# Designing a minibinder against a DUF4468 protein

The target is a DUF4468 domain-containing protein from Blattabacterium.

Target sequence: MVYKNIFIIFLFYVFLNNSHCHYKPFLLDKDKKTIEIGNFSDNNINISGKSISFEFKKKFENFILKHTPWNFVKKGGNIHLSGDFIDYKIIKKRNSKLKFIKMTVKIYCKDNLNPEKNWEKYFDIVKSFSQQDNFPLENYLITEKIINNLVSQLYNKIFNNW

Starting binder: DLEEKKAELKEFQRYLANKLEFFPEILPSFAKFLAQLKAMGPAAKEPANQKKLREYKYVIRSNKDAIAEARRNIAQVRKEIAALEQ

In silico complex, binder last:
């Protein structure tokens, strides 16, 4: 029956969206919290002469706004998240055009209502991609997709144990 | 706070420069694609070709929007720096 295949597709979709944070956006905490995204620095890495930190920060802010009930603020957030891009590696598979990006990001979290809960932690984020030579359109689209995926991974790693 | 704002200005300026560098890459690539579409006649209407056309338009618009936003942010940070230096 067709409904069995549709149900399996729906379960797969729900499973992908449930990977650690999807069903928590509006019920994360009974406490009303404000969140501020601080600086993300890339002084310790060079990503082809491009500043990835501003693009990442912008997309991370948008992702948090979309997936958490917390109020986003420019200044004075109860929760302040900032970070450093510590390392960036491209790893090539020998018999393929498949490449992997591994990024290490150090996240600083300040809880200004409960400073004893402040933390800092290293997160490793990995994404595979297929690079295409001399195609600026495809390279732009791949880069955008990589950043979006890394943002999603980082969000999940931070907010799964919140 | 003044030094933090000066560092923020530098980062916005670097971001703007990166976005501006994209146009010499993407515009010739788009022009070449448009010439290919013209040369292929009816095949230009195939879904894959129309998708790629939409992708070019999306990427160019997205980059233009990012440039405009970066320029507004630079102007705002310069204004804040000027206020702090008074």
């Amino acid at each position: 029956m067709v409904y069995k295949n549709i149900f399996i597709i729906f379960l797969f979709y729900v499973f992908l969206n449930n990977s650690h944070c999807h069903y928590k956006p509006f019920l994360l905490d009974k406490d009303k919290k404000t969140i501020e995204i601080g600086n993300f620095s890339d002084n310790n890495i060079n990503i082809s002469g491009k500043s990835i930190s501003f693009e990442f920060k912008k997309k991370f802010e948008n992702f948090i706004l979309k997936h958490t009930p917390w109020n986003f603020v420019k200044k004075g957030g109860n929760i302040h998240l900032s970070g450093d891009f510590i390392d960036y590696k491209i790893i090539k598979k020998r018999n393929s055009k498949l490449k992997f990006i591994k990024m290490t990001v150090k996240i600083y979290c300040k809880d200004n209502l409960n400073p004893e809960k402040n933390w800092e932690k290293y997160f490793d984020i990995v994404k595979s991609f297929s690079q295409q030579d001399n195609f600026p359109l495809e390279n732009y689209l791949i880069t955008e997709k990589i950043i979006n995926n890394l943002v999603s991974q980082l969000y999940n790693k931070i907010f799964n144990n919140w | 706070d003044l030094e933090e704002k000066k560092a923020e200005l530098k980062e916005f300026q670097r971001y703007l420069a990166n976005k501006l560098e994209f146009f010499p890459e993407i515009l010739p690539s788009f022009a070449k694609f448009l010439a290919q579409l013209k040369a292929m006649g009816p095949a230009a209407k195939e879904p894959a070709n129309q998708k790629k056309l939409r992708e070019y338009k999306y990427v160019i618009r997205s980059n233009k929007d990012a440039i405009a936003e970066a320029r507004r942010n630079i102007a705002q940070v310069r204004k804040e720096i000027a206020a702090l230096e008074q």

All structures and binding effects here are computed predictions, not laboratory measurements.

## Along the binder's two helices

Round 1. What does E11F, in the binder's first helix, do?

Prediction: Predicted binding is essentially unchanged, and the starting design remains the incumbent. Glutamate and phenylalanine both lie against target F54, so the ring supplies no new partner and brings no evident benefit.

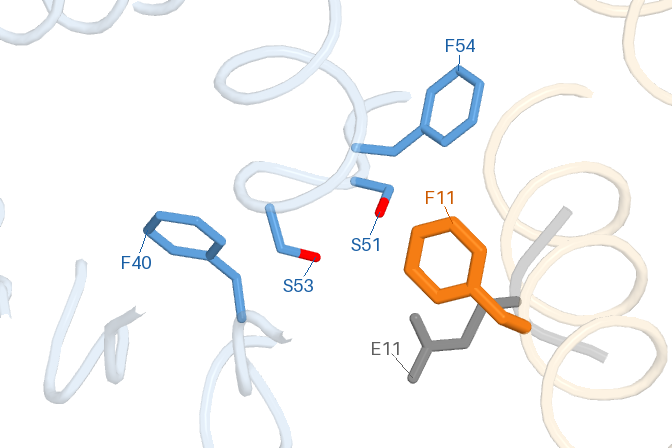
E11F, with the old side chain in gray, the new one in orange, and target F40, S51, S53 and F54 in blue. Throughout, dashed lines are the polar contacts of just the one model drawn; the description keeps to bonds found in a majority of the models.

Round 2. How does Y58K fare in the second helix?

Prediction: The predicted effect is neutral, so the incumbent stays. Binder Y58 rests against target L141 and E144 and hydrogen-bonds to the latter. Lysine makes no lasting contact, despite that nearby acid. Binder N63 gains a hydrogen bond to target Y140, which may offset the loss.

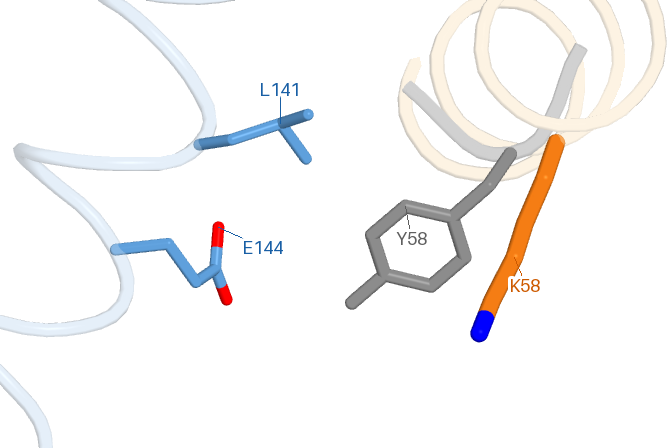
Y58K beside target L141 and E144.

Round 3. What follows from pairing E21D and Q36K in the first helix?

Prediction: Predicted affinity increases, and both edits enter the incumbent. Neither position holds a contact with the target before or after, and the salt bridge from binder K52 to target E138 disappears. The contacts do not explain the gain, and neither edit can be credited alone.

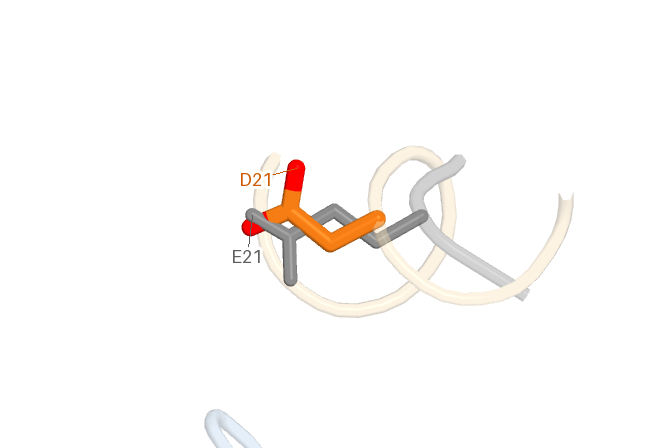
E21D, with no target residue near enough to draw.

Round 4. And K52R with N63Y, both in the second helix?

Prediction: The predicted effect is negative; the pair is dropped. Binder K52 only grazes target L137, whereas arginine forms a salt bridge with target E138. At binder position 63, tyrosine turns a glancing contact with target Y140 into a fuller one. These apparent gains leave the decline unexplained.

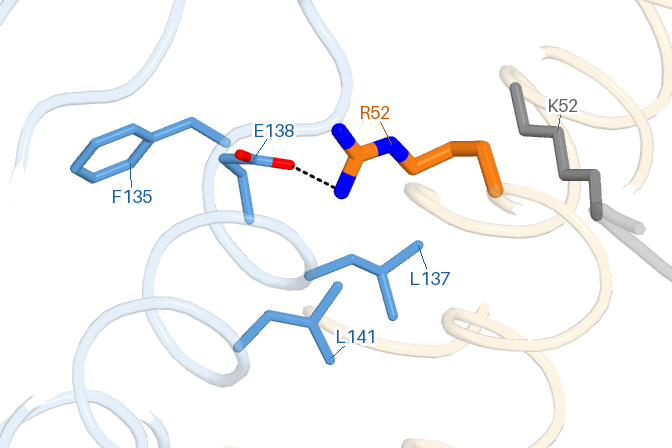
K52R with target F135, L137, E138 and L141.

## Around target Y140

Round 5. What happens with F22Q in the first helix?

Prediction: Predicted binding is much weaker, and F22 stays. Both side chains meet target Y140, so the partner is the same. The likely difference is in the quality of the contact: a polar amide replaces a broad, nonpolar ring against the target's aromatic surface.

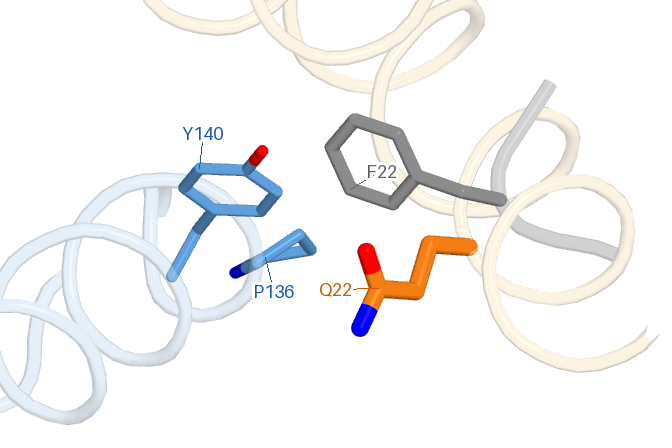
F22Q near target P136 and Y140.

Round 6. Where does Y58F leave the design?

Prediction: Predicted affinity decreases, so the incumbent keeps tyrosine. Without the hydroxyl, the hydrogen bond to target E144 is impossible, and the ring also loses its hold on target L141. Binder S62 stops hydrogen-bonding to target Y140 as well. Lysine gave up the same position 58 contacts without penalty in round 2, so the surrounding rearrangements may decide the outcome.

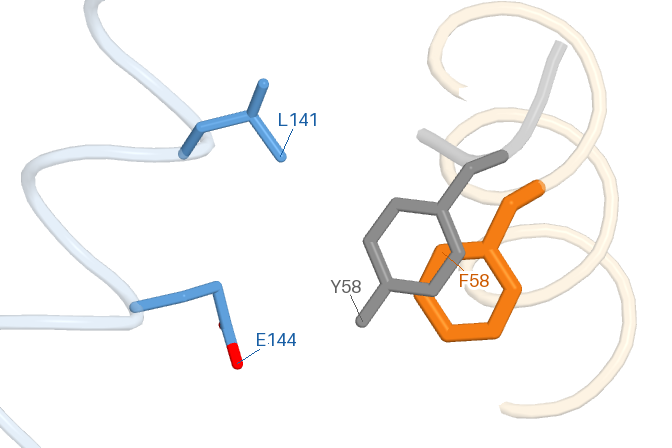
Y58F beside target L141 and E144.

Round 7. What comes of K19Y in the first helix together with S62M in the second?

Prediction: The predicted effect is positive, and both edits are carried forward. Binder position 19 trades a salt bridge with target E55 for contact along the target's G49, K50 and S51 loop, including a hydrogen bond to S51. Tyrosine can offer such a loop both a flat face and a polar tip. Binder Y15 also shifts from target E55 toward S51 and S53. M62 merely brushes target Y140, where serine made a hydrogen bond. The tyrosine looks the likelier contributor, though this round cannot separate the two.

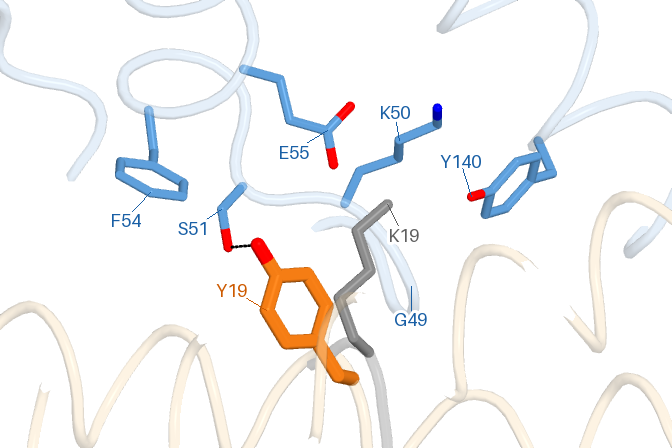
K19Y among target G49, K50, S51, F54, E55 and Y140.

## The target's L137 patch and G49 loop

Round 8. How does the second helix take V59T with N63P?

Prediction: Predicted affinity falls sharply, and the pair is discarded. The variant has no reliable placement on the target. In the incumbent, binder V59 nestles among target L137, Y140 and L141, while binder N63 lightly meets target G49 and Y140. Threonine would put a hydroxyl into a nonpolar patch, and proline can disrupt a helix. Either could be responsible.

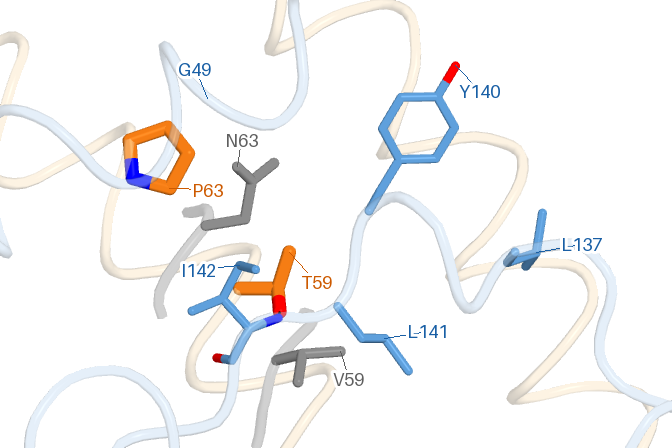
V59T and N63P with target G49, L137, Y140, L141 and I142.

Round 9. What about N18D and F33L, both in the first helix?

Prediction: The predicted effect is strongly negative, leaving the incumbent in place. Again the binding arrangement is too uncertain to read. Binder N18 had a backbone-to-backbone hydrogen bond with target G49, and a negative charge so near the loop's carbonyls may be unwelcome. Binder F33 had no stable target contact, but shrinking it could disturb the binder's own fold.

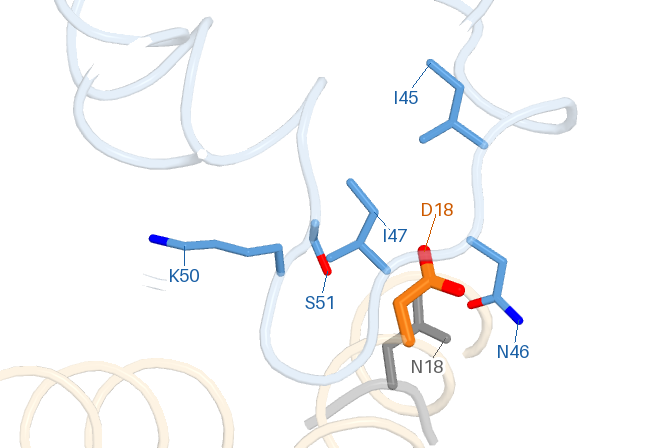
N18D, laid onto the earlier design's pose, near target I45, N46, I47, K50 and S51.

Round 10. What do Y56W and V59M do in the second helix?

Prediction: Predicted binding weakens greatly, and neither edit is kept. Tryptophan retains the tyrosine's contact with target L137 and adds a hydrogen bond to target N134. Methionine still reaches target L137 and Y140 but loses L141. Across the interface, binder Y15 and N18 lose their hydrogen bonds to target S53 and G49. The bulkier pair may keep the first helix from seating properly.

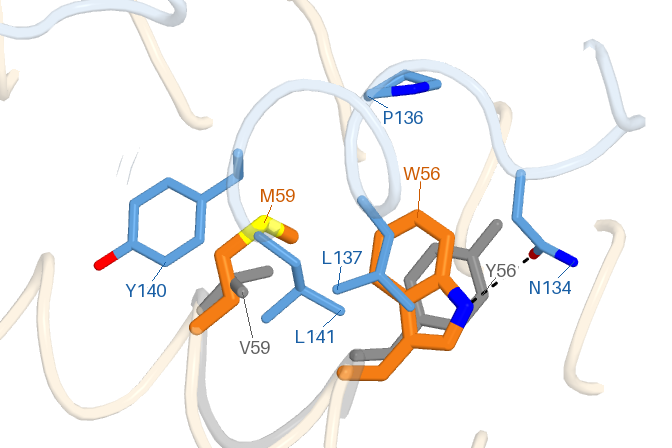
V59M and Y56W with target N134, P136, L137, Y140 and L141.

Round 11. How does I26D fare in the first helix?

Prediction: Predicted affinity drops steeply, so I26 remains. Isoleucine covers target P136 and L137, while the aspartate variant finds no dependable binding position. Burying a carboxylate against those nonpolar side chains would strip away its water without offering a polar partner, a plausible cause of the loss.

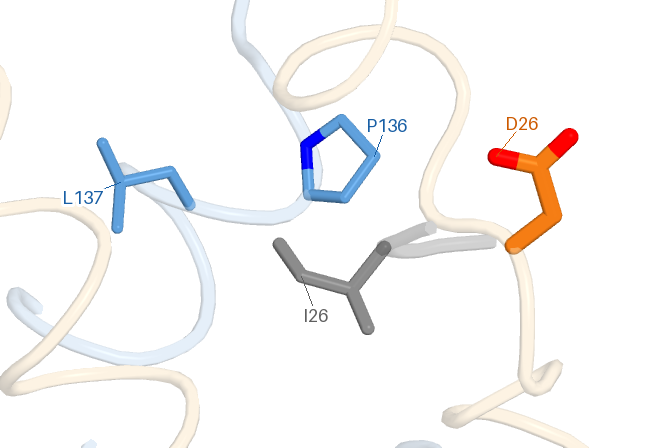
I26D, laid onto the earlier design's pose, beside target P136 and L137.

## From the target's loop to F54

Round 12. What is the effect of Y19K, which restores the starting residue?

Prediction: Predicted binding is far weaker, and the incumbent retains Y19. Lysine leaves target G49, K50 and S51 and hydrogen-bonds to target Y140 instead. The binder shifts, and its Y15, N18 and F22 lose contacts with target S53, G49 and S48, respectively. This single edit shows that tyrosine matters with M62 present, probably by holding the first helix against the loop.

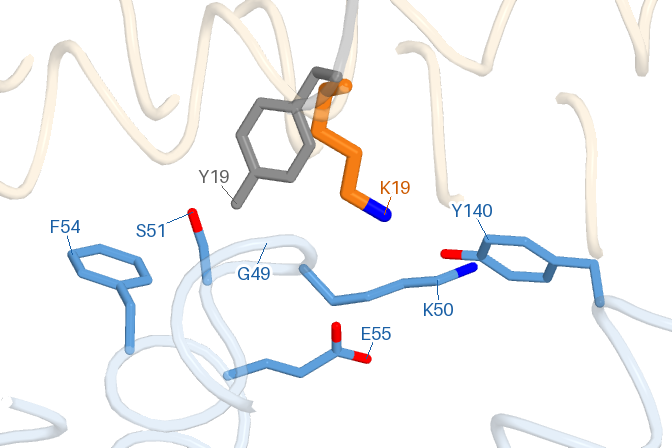
Y19K among target G49, K50, S51, F54, E55 and Y140.

Round 13. And A70M, in the second helix?

Prediction: Predicted binding is stronger, and this variant becomes the incumbent. Alanine makes no sustained target contact, but methionine reaches target F54, which binder F12, Y15 and E69 also meet. A long, flexible, nonpolar side chain plausibly covers more of that ring. Binder Y15 also gains a hydrogen bond to target D42.

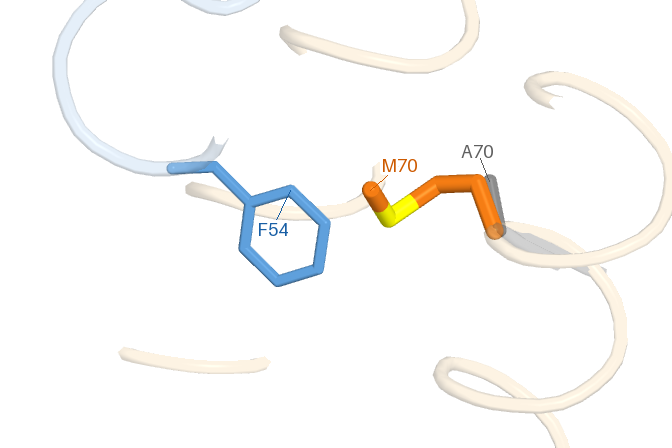
A70M beside target F54.

Round 14. What results from N18S in the first helix with N63L in the second?

Prediction: The predicted effect is negative and large; both edits are set aside. Binder N18 hydrogen-bonds to target N46 and to the backbone at target G49 and K50, whereas serine only skims K50. L63 loses the asparagine's faint contacts with target G49 and Y140. The binder moves, separating its F12 from target F54. Serine may be too short to sustain the loop's hydrogen bonds, though leucine could share the blame.

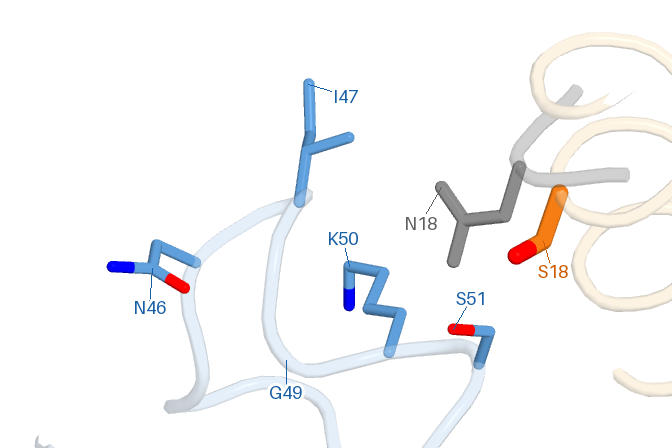
N18S near target N46, I47, G49, K50 and S51.

Round 15. How do Y19L and F22L fare together in the first helix?

Prediction: Predicted affinity decreases, and the incumbent stands. L22 keeps the phenylalanine's contacts with target S48, G49 and Y140. L19 cannot hydrogen-bond to target S51 through its side chain and retains only a light touch on target G49. That points to position 19, consistent with round 12, without clearing position 22.

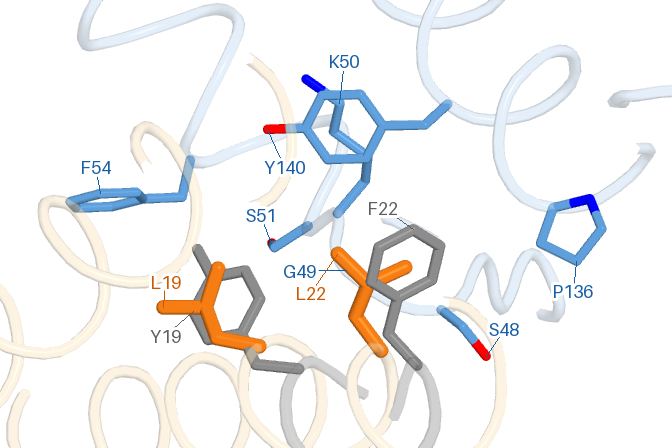
F22L and Y19L with target S48, G49, K50, S51, F54, P136 and Y140.

Round 16. What happens when N18S is paired with V59Y?

Prediction: Predicted binding is much weaker, so the pair is not adopted. No trustworthy arrangement of the complex emerges. Serine would forfeit the asparagine's reach into the target loop, and tyrosine may be too large for valine's place among target L137, Y140 and L141. Their separate effects are unknown.

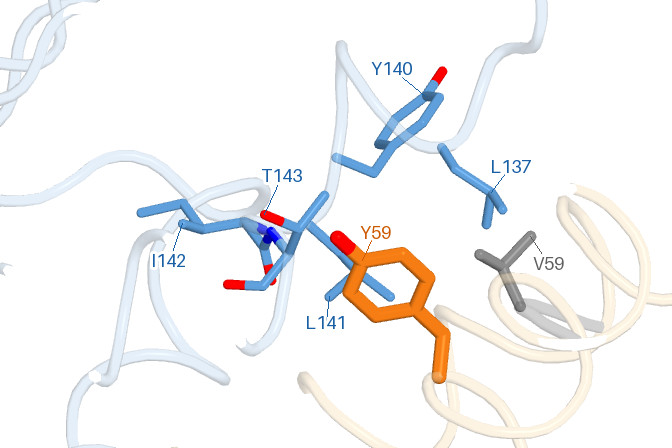
V59Y with target L137, Y140, L141, I142 and T143.

## The whole interface

The best design comes from round 13 and carries K19Y, E21D, Q36K, S62M and A70M. Its predicted binding is far stronger than the starting design's, and its interface is modelled with confidence.

Final binder: DLEEKKAELKEFQRYLANYLDFFPEILPSFAKFLAKLKAMGPAAKEPANQKKLREYKYVIRMNKDAIAEMRRNIAQVRKEIAALEQ

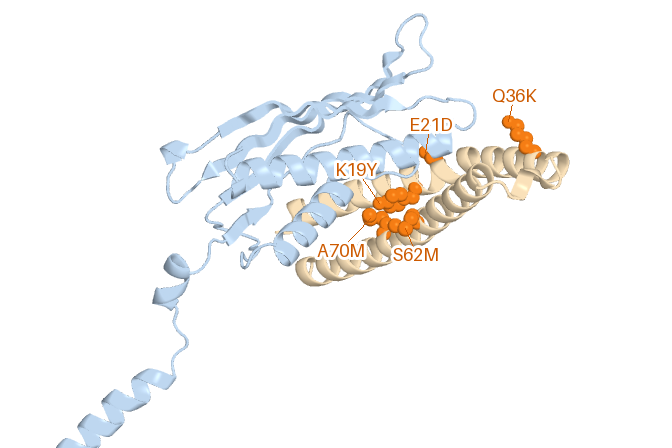
The final complex, with the target in pale blue, the binder in pale orange, and side chains that differ from the start as orange spheres.

At the target's P136, L137, Y140 and L141 patch, the predictions favor nonpolar binder side chains: phenylalanine at 22, isoleucine at 26 and compact valine at 59. Polar replacements at 22 and 26 are costly on their own. Every replacement at 59 fares badly, though always alongside another edit. At the patch's edge, binder Y58 hydrogen-bonds to target E144, and lysine is tolerated there where phenylalanine is not.

Along the target loop from N46 to S51, the predictions favor shape combined with hydrogen bonding: tyrosine at binder position 19 and, on evidence from paired edits only, asparagine at 18. Binder R14 and Y15 engage nearby target D42, but neither is varied. Target F54 favors nonpolar cover from methionine at binder position 70, while a ring at 11 adds nothing evident.

The predictions argue against charge on the nonpolar patch and, more tentatively, against extra bulk at binder position 59 or proline at 63. They also caution against valuing a new salt bridge or hydrogen bond in isolation, since designs can gain one and still bind more weakly in the model.